The binder covers a surface of a DUF99 family protein from unclassified Candidatus Bathyarchaeota where a helix runs alongside strands, presenting a mix of aliphatic, aromatic and charged side chains. The binder is a 67-residue minibinder that meets this surface with its second helix, its third helix and the loop between them. All structures and changes in binding here are predicted, not measured.

Target sequence: MGITRLRRVKREIRVLGLASRPRDDGYTVVGVVYRGSLWLDGVLALRLGGGEEPTRGIAEAVRASPHHPQIRVILLQDEQLEGLRPDPYGLRREAERPVIALSRQPSWPEPPEGIYAIGFELELGGSRLHVLSVGLRSLEASAVLRASTRRGETTPEALRVAGLIAEAWSKQKT

Starting binder: QKIKYSDDPKEMLEAVRKAAKERGSKNLAGVAALAENIVKSKKLSKEQKVKLIKLLAKEAEKQDEEQ

In silico complex, binder last:
Amino acid sequence: MGITRLRRVKREIRVLGLASRPRDDGYTVVGVVYRGSLWLDGVLALRLGGGEEPTRGIAEAVRASPHHPQIRVILLQDEQLEGLRPDPYGLRREAERPVIALSRQPSWPEPPEGIYAIGFELELGGSRLHVLSVGLRSLEASAVLRASTRRGETTPEALRVAGLIAEAWSKQKT
Amino acid sequence: QKIKYSDDPKEMLEAVRKAAKERGSKNLAGVAALAENIVKSKKLSKEQKVKLIKLLAKEAEKQDEEQ
């Protein structure tokens, strides 16, 4: 899966932020579609059972969403996934969208053949973050992250809101 | 049985609860329970709370139609 070109990253660029929280023997996964950091456009949710491979399940949910045609980039962050480890390279391929993964302690493996990826560091709201961009060049990935993050904040809004929903949903009694 | 929108998160929650009860919808009841946590959040604006509850309710209605 090669490189995607974003000619101009607008402040309304549509991004999907993914979060998860453990529940029972699996995970509750929530995706939130934002226009940059401005407007909430959509929500998707799925349940992953224990032992279920997360990357394919998430990718299928993203592709089935009515928002898939408009989503330009998928955002991941270790802190919002809480132990769930989707493969950013597999997600790029299976969801057919660039992926930007954020971590304070990165351990990403080398990309497989045919997948463009680049690692770099970026400052958001005074915090230094490690970035893996899959399918976007670093300049474009940086522009997406800055458009997706409110001034002074350290987390893209789609990720922040997805985390809050996933946390609330994981506490829902059955 | 149309869910009546409101600019107030607590009213939006009550509208979802009412619809869940009137339709016997387990999916909408689940959204109402989640919305209780959304309404109590100190990290979301009133606008974000209302929009989230509305979007989750629409997803629940879609799932009801698929069953």
């Amino acid at each position: 899966m090669g490189i995607t070109r974003l000619r101009r990253v607008k402040r309304e660029i549509r991004v999907l932020g993914l979060a998860s929280r453990p529940r029972d023997d699996g995970y509750t996964v929530v995706g939130v579609v934002y226009r940059g950091s401005l407007w909430l456009d959509g929500v998707l949710a799925l349940r992953l059972g224990g032992g279920e491979e997360p990357t394919r399940g998430i990718a299928e949910a993203v592709r089935a969403s009515p928002h898939h045609p408009q989503i330009r980039v998928i955002l991941l962050q270790d802190e919002q996934l809480e132990g769930l480890r989707p493969d950013p390279y597999g997600l790029r391929r299976e969801a057919e969208r660039p992926v930007i993964a954020l971590s304070r302690q990165p351990s990403w493996p080398e990309p497989p053949e045919g997948i463009y990826a680049i690692g770099f560091e970026l400052e958001l709201g005074g915090s230094r973050l490690h970035v893996l961009s899959v399918g976007l060049r670093s300049l474009e990935a940086s522009a997406v992250l800055r458009a997706s993050t409110r001034r002074g904040e350290t987390t893209p809004e789609a990720l922040r809101v997805a985390g809050l929903i996933a946390e609330a949903w994981s506490k829902q009694k059955t | 049985q149309k869910i009546k929108y409101s600019d107030d998160p607590k009213e939006m929650l009550e509208a979802v609860r009412k619809a869940a009860k009137e339709r016997g919808s387990k999916n909408l009841a689940g959204v109402a329970a989640l919305a209780e946590n959304i309404v109590k959040s100190k990290k979301l604006s009133k606008e974000q709370k209302v929009k989230l509850i509305k979007l989750l309710a629409k997803e629940a209605e879609k799932q009801d139609e698929e069953q």

Each design is made from, and compared with, the best one so far, which I call the reference.

Predicted binding verdict for p.Leu44Ala in the binder: worsened. The binder's loop residue Leu44 rests against Val161 and Leu164 on the target helix, and with alanine there is no reliable bound arrangement. A methyl group is probably too short to reach that hydrophobic pair.

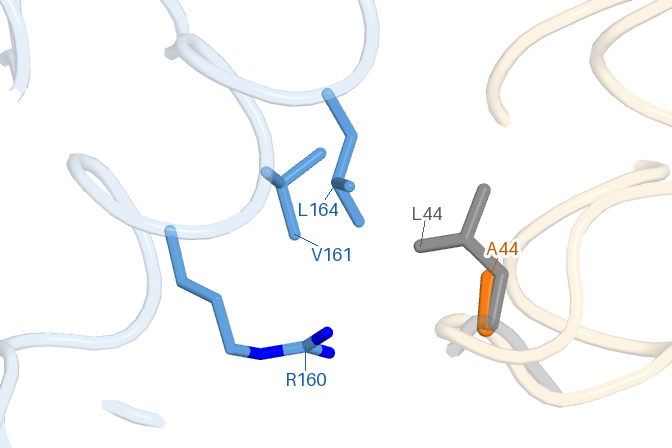
The p.Leu44Ala substitution, with the old side chain in gray, the new one in orange, and target Arg160, Val161 and Leu164 in blue. Throughout, dashed lines are the polar contacts of just the one model drawn; the text follows the consensus of the predictions, so the two can differ.

Provided p.Leu34Gln and p.Leu55Lys are present, the binder's hold is expected to loosen. In the reference, Leu34 on helix 2 contacts target Ala168 and Trp169, while Leu55 on helix 3 covers target Leu40, Gly42 and Val43. With both leucines turned polar, the binder cannot be placed with confidence, and the damage cannot be assigned to either alone.

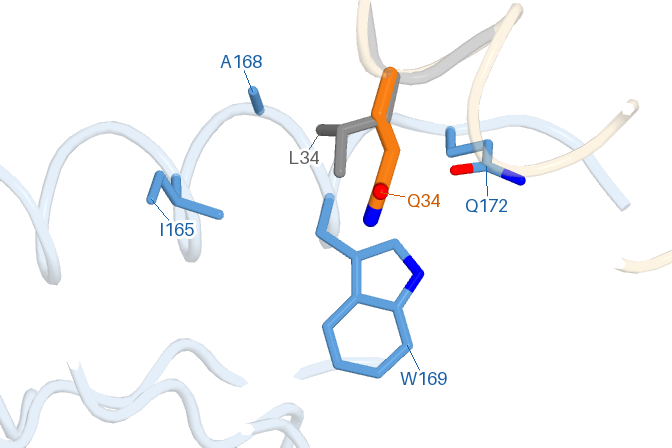
The p.Leu34Gln site with target Ile165, Ala168, Trp169 and Gln172.

The p.Leu55Arg variant is predicted to be a weaker binder than the reference. Leucine's packing against target Leu40, Gly42 and Val43 gives way to an uncertain binding mode. A long, positively charged side chain may fit poorly against this strand.

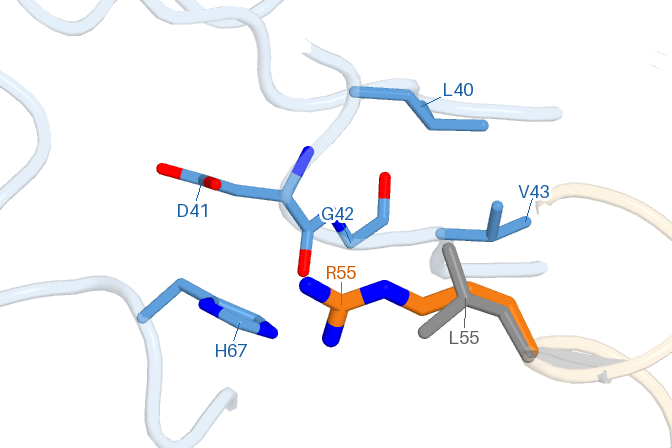
The p.Leu55Arg site with target Leu40, Asp41, Gly42, Val43 and His67.

If the binder takes on p.Leu52Gly, its modelled engagement is impaired. Leu52 on helix 3 bridges Leu40 on the target strand and Val161 and Ile165 on the target helix, whereas the variant yields no convincing complex. Glycine removes the bridging side chain and may also destabilize the binder's helix.

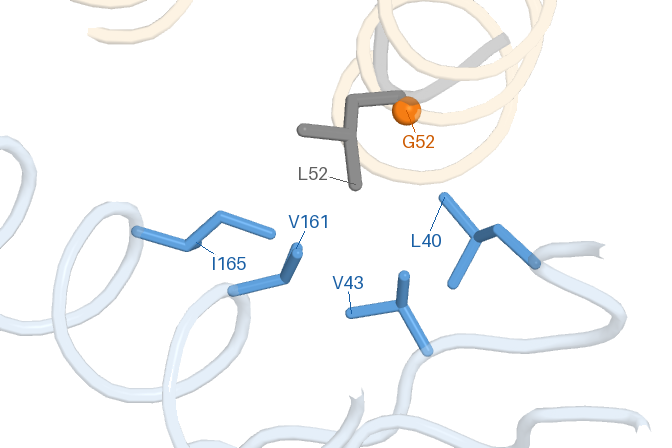
The p.Leu52Gly site with target Leu40, Val43, Val161 and Ile165.

With p.Lys51Arg, the design is predicted to come out far ahead of the reference. Lys51 on helix 3 lies against target Leu40 and hydrogen-bonds to its backbone. Arginine instead leans on target Trp39, and binder Ala33 loses contact with target Gln172. A flat guanidinium group can sit well on an indole ring, but these contacts alone do not explain so large a gain. This design becomes the reference.

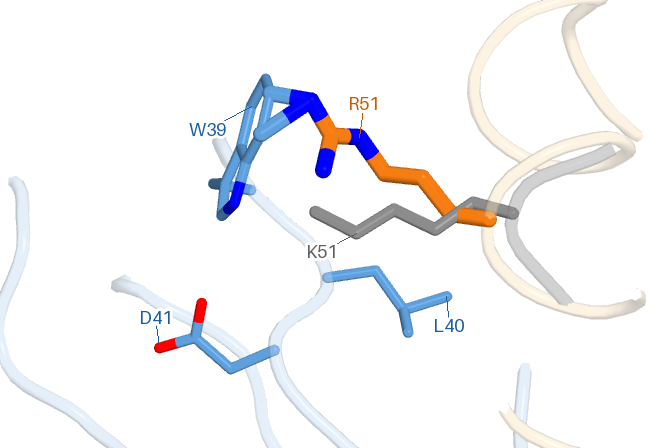
The p.Lys51Arg site with target Trp39, Leu40 and Asp41.

The computed verdict for p.Leu52Ile together with p.Leu55Glu is greatly improved binding. Ile52 keeps target Val161 and Ile165 but lets go of Leu40, and Glu55 keeps target Gly42 and Val43 but leaves Leu40 and Asp41. Binder Asn37 also recovers its hydrogen bond to the backbone of target Ala168. Isoleucine may fit the target helix more snugly, or position 55 may do better without leucine, but the effects are not separated. Both substitutions carry forward.

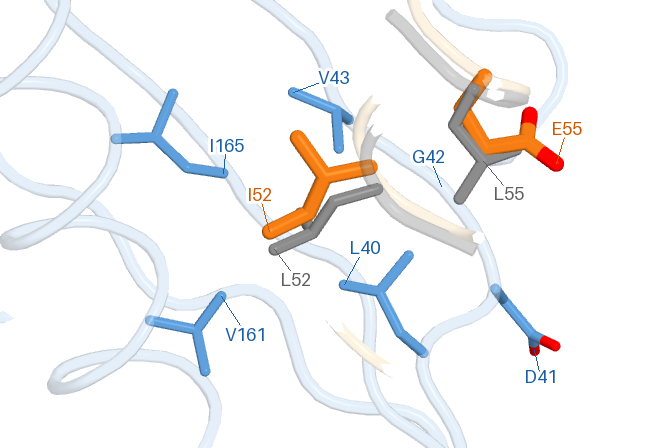
The p.Leu52Ile and p.Leu55Glu sites with target Leu40, Gly42, Val43, Val161 and Ile165.

With p.Lys43Phe and p.Glu55Ile present, the binder's hold is predicted to loosen sharply. Lys43 in the binder loop touches target Leu164 and hydrogen-bonds through its backbone to target Arg160, while Glu55 lies over target Gly42 and Val43. Trading both charges for hydrophobic groups leaves no dependable placement on the target, and either substitution could be responsible.

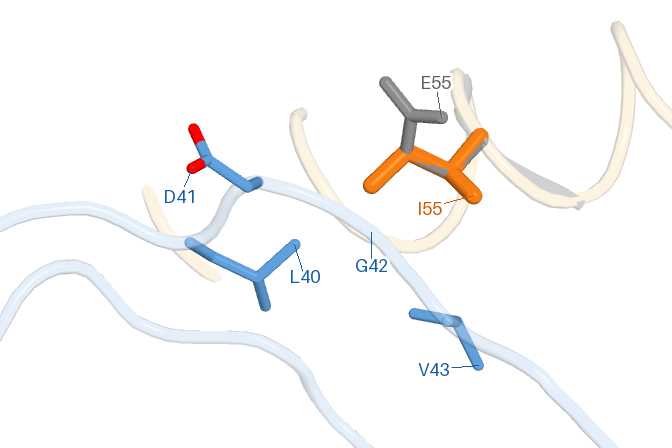
The p.Glu55Ile site with target Leu40, Asp41, Gly42 and Val43.

The p.Leu56Phe variant is modelled as a stronger binder than the reference. Leu56 on helix 3 reaches target Val43 and Trp169, and phenylalanine keeps both while adding Ala45 and Ile165. The ring seems to fill the hydrophobic space between the target's strand and helix more completely. Phe56 joins the reference.

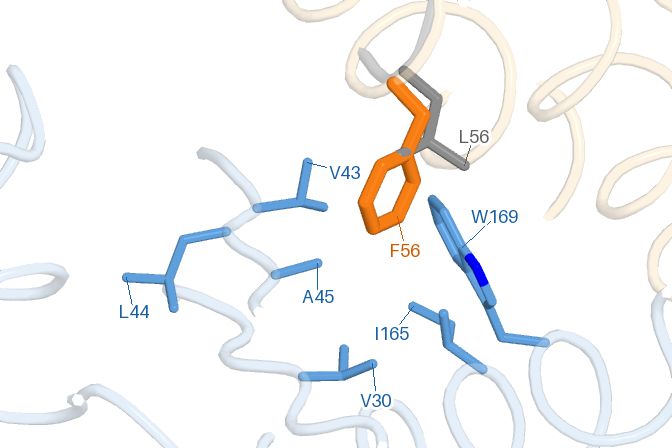
The p.Leu56Phe site with target Val43, Ala45, Ile165 and Trp169.

If the binder takes on p.Ile38Val, its engagement is expected to be preserved. Ile38 on helix 2 sits against target Ile165 and Ala168, whereas valine only grazes Ala168. The packing supplied by that extra carbon appears dispensable. With nothing gained, the reference keeps isoleucine.

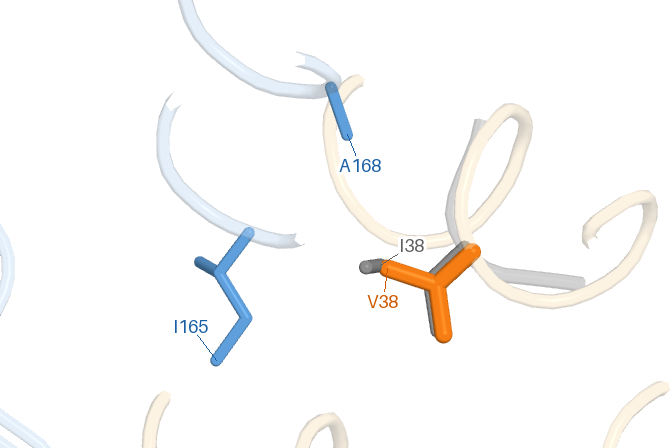
The p.Ile38Val site with target Ile165 and Ala168.

Tested alone, p.Leu34Gln is predicted to fall behind the reference. Binder Leu34 now covers target Ile165, Ala168 and Trp169. Glutamine retains only Trp169 of these and picks up target Gln172, which binder Ala33 no longer touches. The likely cost is lost hydrophobic coverage of the target helix.

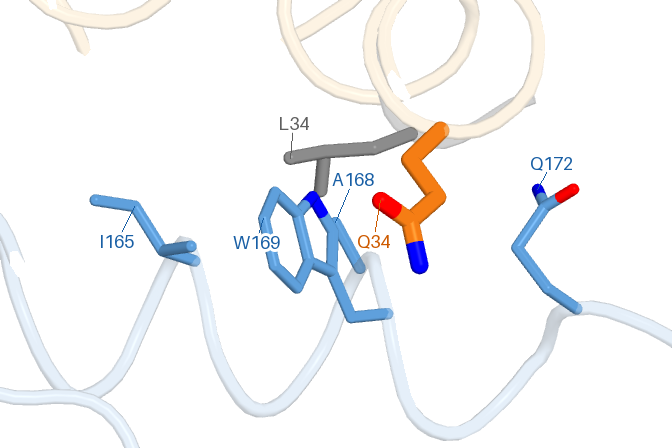
The p.Leu34Gln site with target Ile165, Ala168, Trp169 and Gln172.

Predicted binding verdict for p.Glu47Phe plus p.Phe56Trp: steady. On helix 3, Glu47 only brushes target Trp39, while phenylalanine settles against it. Trp56 keeps the partners of Phe56 and adds target Val30, and binder Glu55 gains target Asp41. The extra contact brings no net benefit, although opposing effects could be cancelling. Neither substitution is kept.

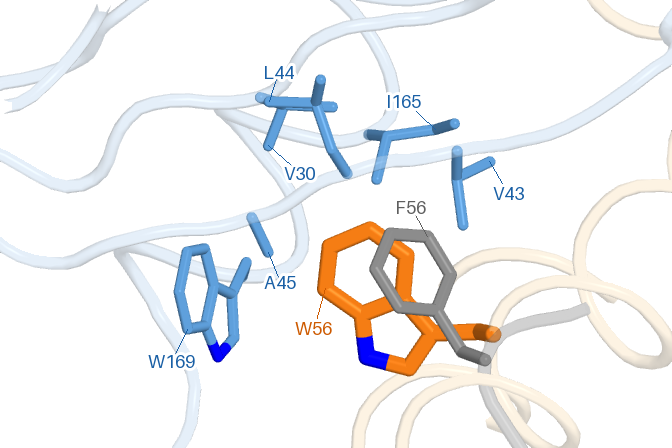
The p.Phe56Trp site with target Val30, Val43, Ala45, Ile165 and Trp169.

Provided p.Ile38Pro is present, the binder's hold is expected to loosen greatly. Proline keeps target Ala168 but trades Ile165 for Trp169, and its neighbours rearrange. Binder Ala33 and Leu34 form backbone hydrogen bonds to target Gln172 and Trp169, respectively, while losing their packing against Gln172 and Ala168. Binder Phe56 also loses target Ile165. Proline lacks the amide hydrogen a helix needs, so it probably distorts helix 2 and disturbs the wider interface.

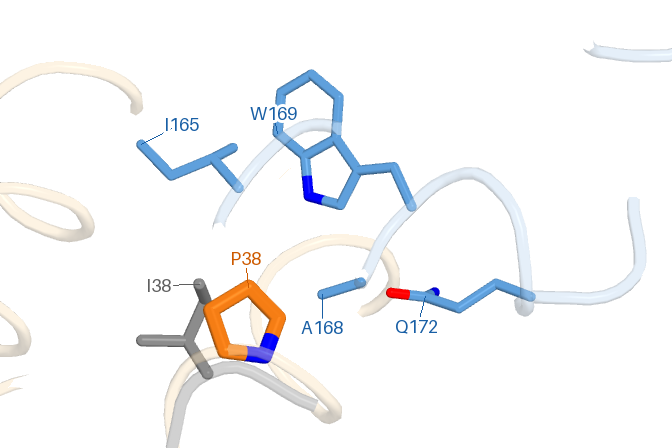
The p.Ile38Pro site with target Ile165, Ala168, Trp169 and Gln172.

The p.Arg51Asp variant is about level with the reference in predicted binding. In this reference, Arg51 contacts target Trp39 and Leu40 and hydrogen-bonds to the Leu40 backbone, while aspartate keeps only the Leu40 packing. Neither the positive charge nor the Trp39 contact seems essential in this background, which leaves arginine's earlier gain unexplained. Arg51 stays.

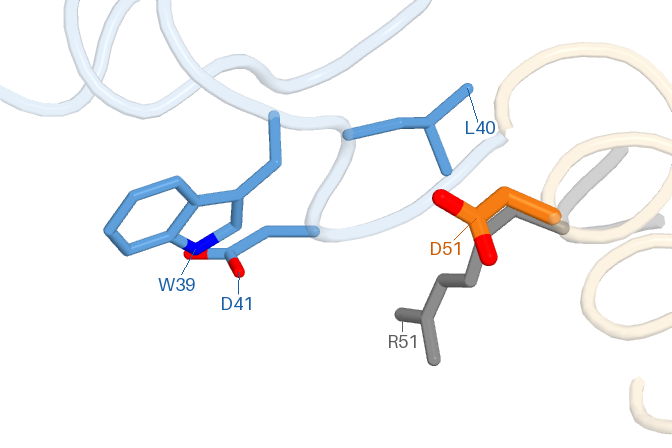
The p.Arg51Asp site with target Trp39, Leu40 and Asp41.

If the binder takes on p.Glu55Ala, its computed engagement is preserved. Glu55 here spans target Leu40, Gly42 and Val43, and alanine reaches only Val43. The carboxylate and its extra reach apparently contribute little, though the reference retains them.

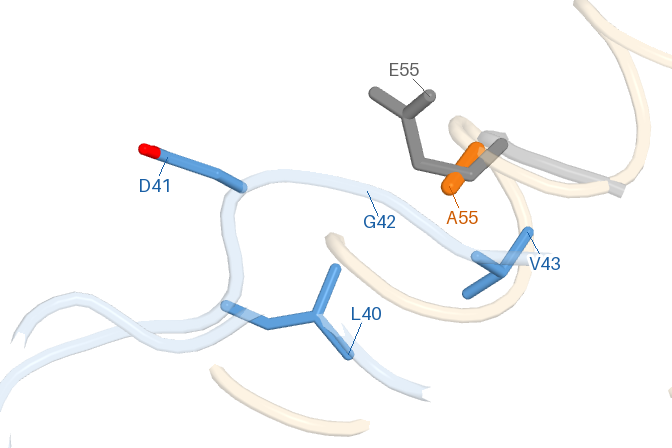
The p.Glu55Ala site with target Leu40, Asp41, Gly42 and Val43.

A design with p.Glu55Gln is expected to come out level with the reference. Glutamine keeps target Gly42 and Val43, drops Leu40 and hydrogen-bonds to the backbone of target Asp41. Such a bond may merely replace one made with water. The reference is unchanged.

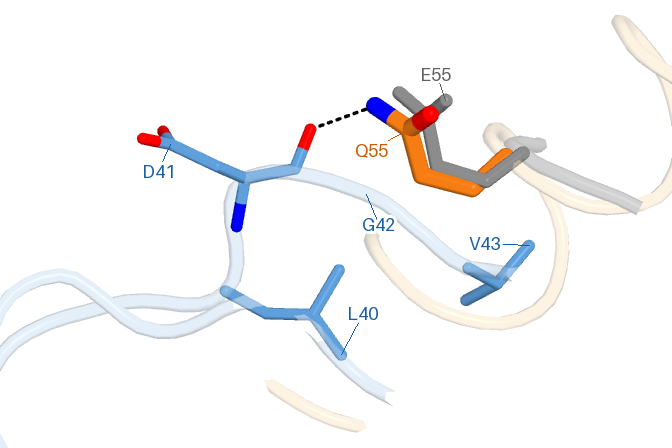
The p.Glu55Gln site with target Leu40, Asp41, Gly42 and Val43.

For p.Glu47Ser, the modelled verdict is steady binding. Binder Glu47 makes only glancing contact with target Trp39, and serine has no lasting target partner, so there was probably little to lose. Glu47 remains.

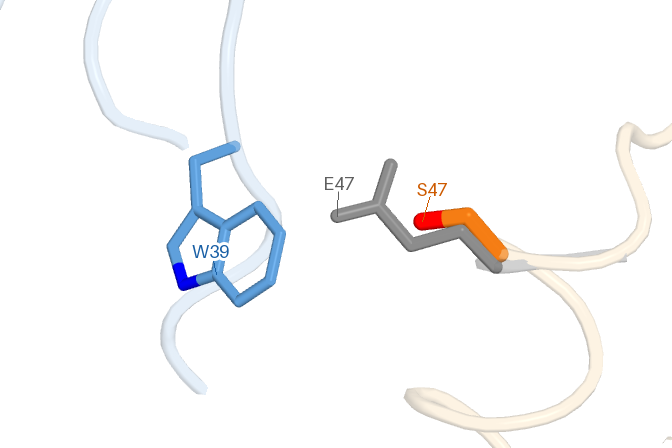
The p.Glu47Ser site with target Trp39.

Once p.Leu34Ser is present, the binder's hold is predicted to loosen. Serine keeps target Trp169 and hydrogen-bonds to Gln172, but gives up leucine's contacts with Ile165 and Ala168. Binder Ile38 gains target Trp169. As with glutamine here, the new contacts do not seem to repay the lost hydrophobic packing.

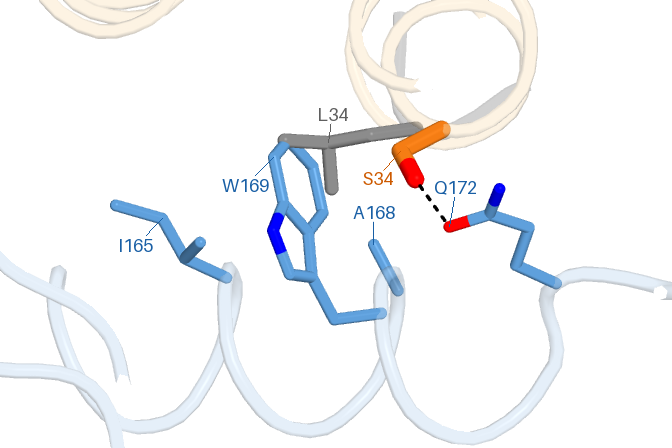
The p.Leu34Ser site with target Ile165, Ala168, Trp169 and Gln172.

The variant with p.Gly30Gln and p.Ile52Arg is computed to be a far weaker binder than the reference. Gly30 on helix 2 scarcely reaches target Gln172, while Ile52 is seated on target Val161 and Ile165. The variant has no trustworthy bound structure. A charge forced onto that hydrophobic patch is the likelier cause, but neither substitution is tested alone.

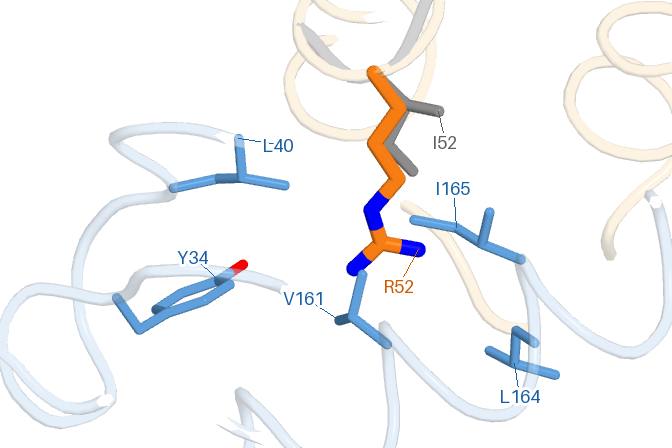
The p.Ile52Arg site with target Tyr34, Leu40, Val161, Leu164 and Ile165.

The best design overall carries p.Lys51Arg, p.Leu52Ile, p.Leu55Glu and p.Leu56Phe. It is predicted to bind far better than the starting binder, with a confidently modelled interface.

Final binder: QKIKYSDDPKEMLEAVRKAAKERGSKNLAGVAALAENIVKSKKLSKEQKVRIIKEFAKEAEKQDEEQ

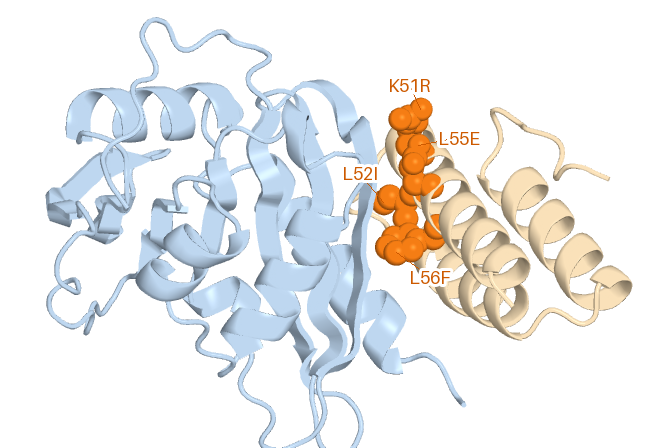
The whole final complex, with the target in pale blue, the binder in pale orange and the side chains that differ from the start as orange spheres.

What the predictions favor for this target is hydrophobic coverage of its helix and the neighbouring strand. That means leucine at binder position 34 against target Ile165, Ala168 and Trp169, leucine at 44 against Val161 and Leu164, a branched aliphatic residue at 52 against Val161 and Ile165, and an aromatic ring at 56 between Val43 and Trp169. Binder position 38 accepts isoleucine or valine.

Around this core, the model keeps hydrogen bonds from binder Asn37 to the target Ala168 backbone, from the binder Lys43 backbone to target Arg160, and from binder Gln48 to target Tyr34 and Glu157, though none is probed alone. Other binder positions are more forgiving: 47 tolerates serine, 55 does about equally well with glutamate, glutamine or alanine, and 51 favors arginine over lysine yet accepts aspartate in the improved binder. The predictions argue against polar residues at 34, proline at 38, stripping back the side chains at 44 or 52, and arginine at 55. On the weaker evidence of paired substitutions, they also disfavor arginine at 52, lysine at 55, and making 43 and 55 hydrophobic together.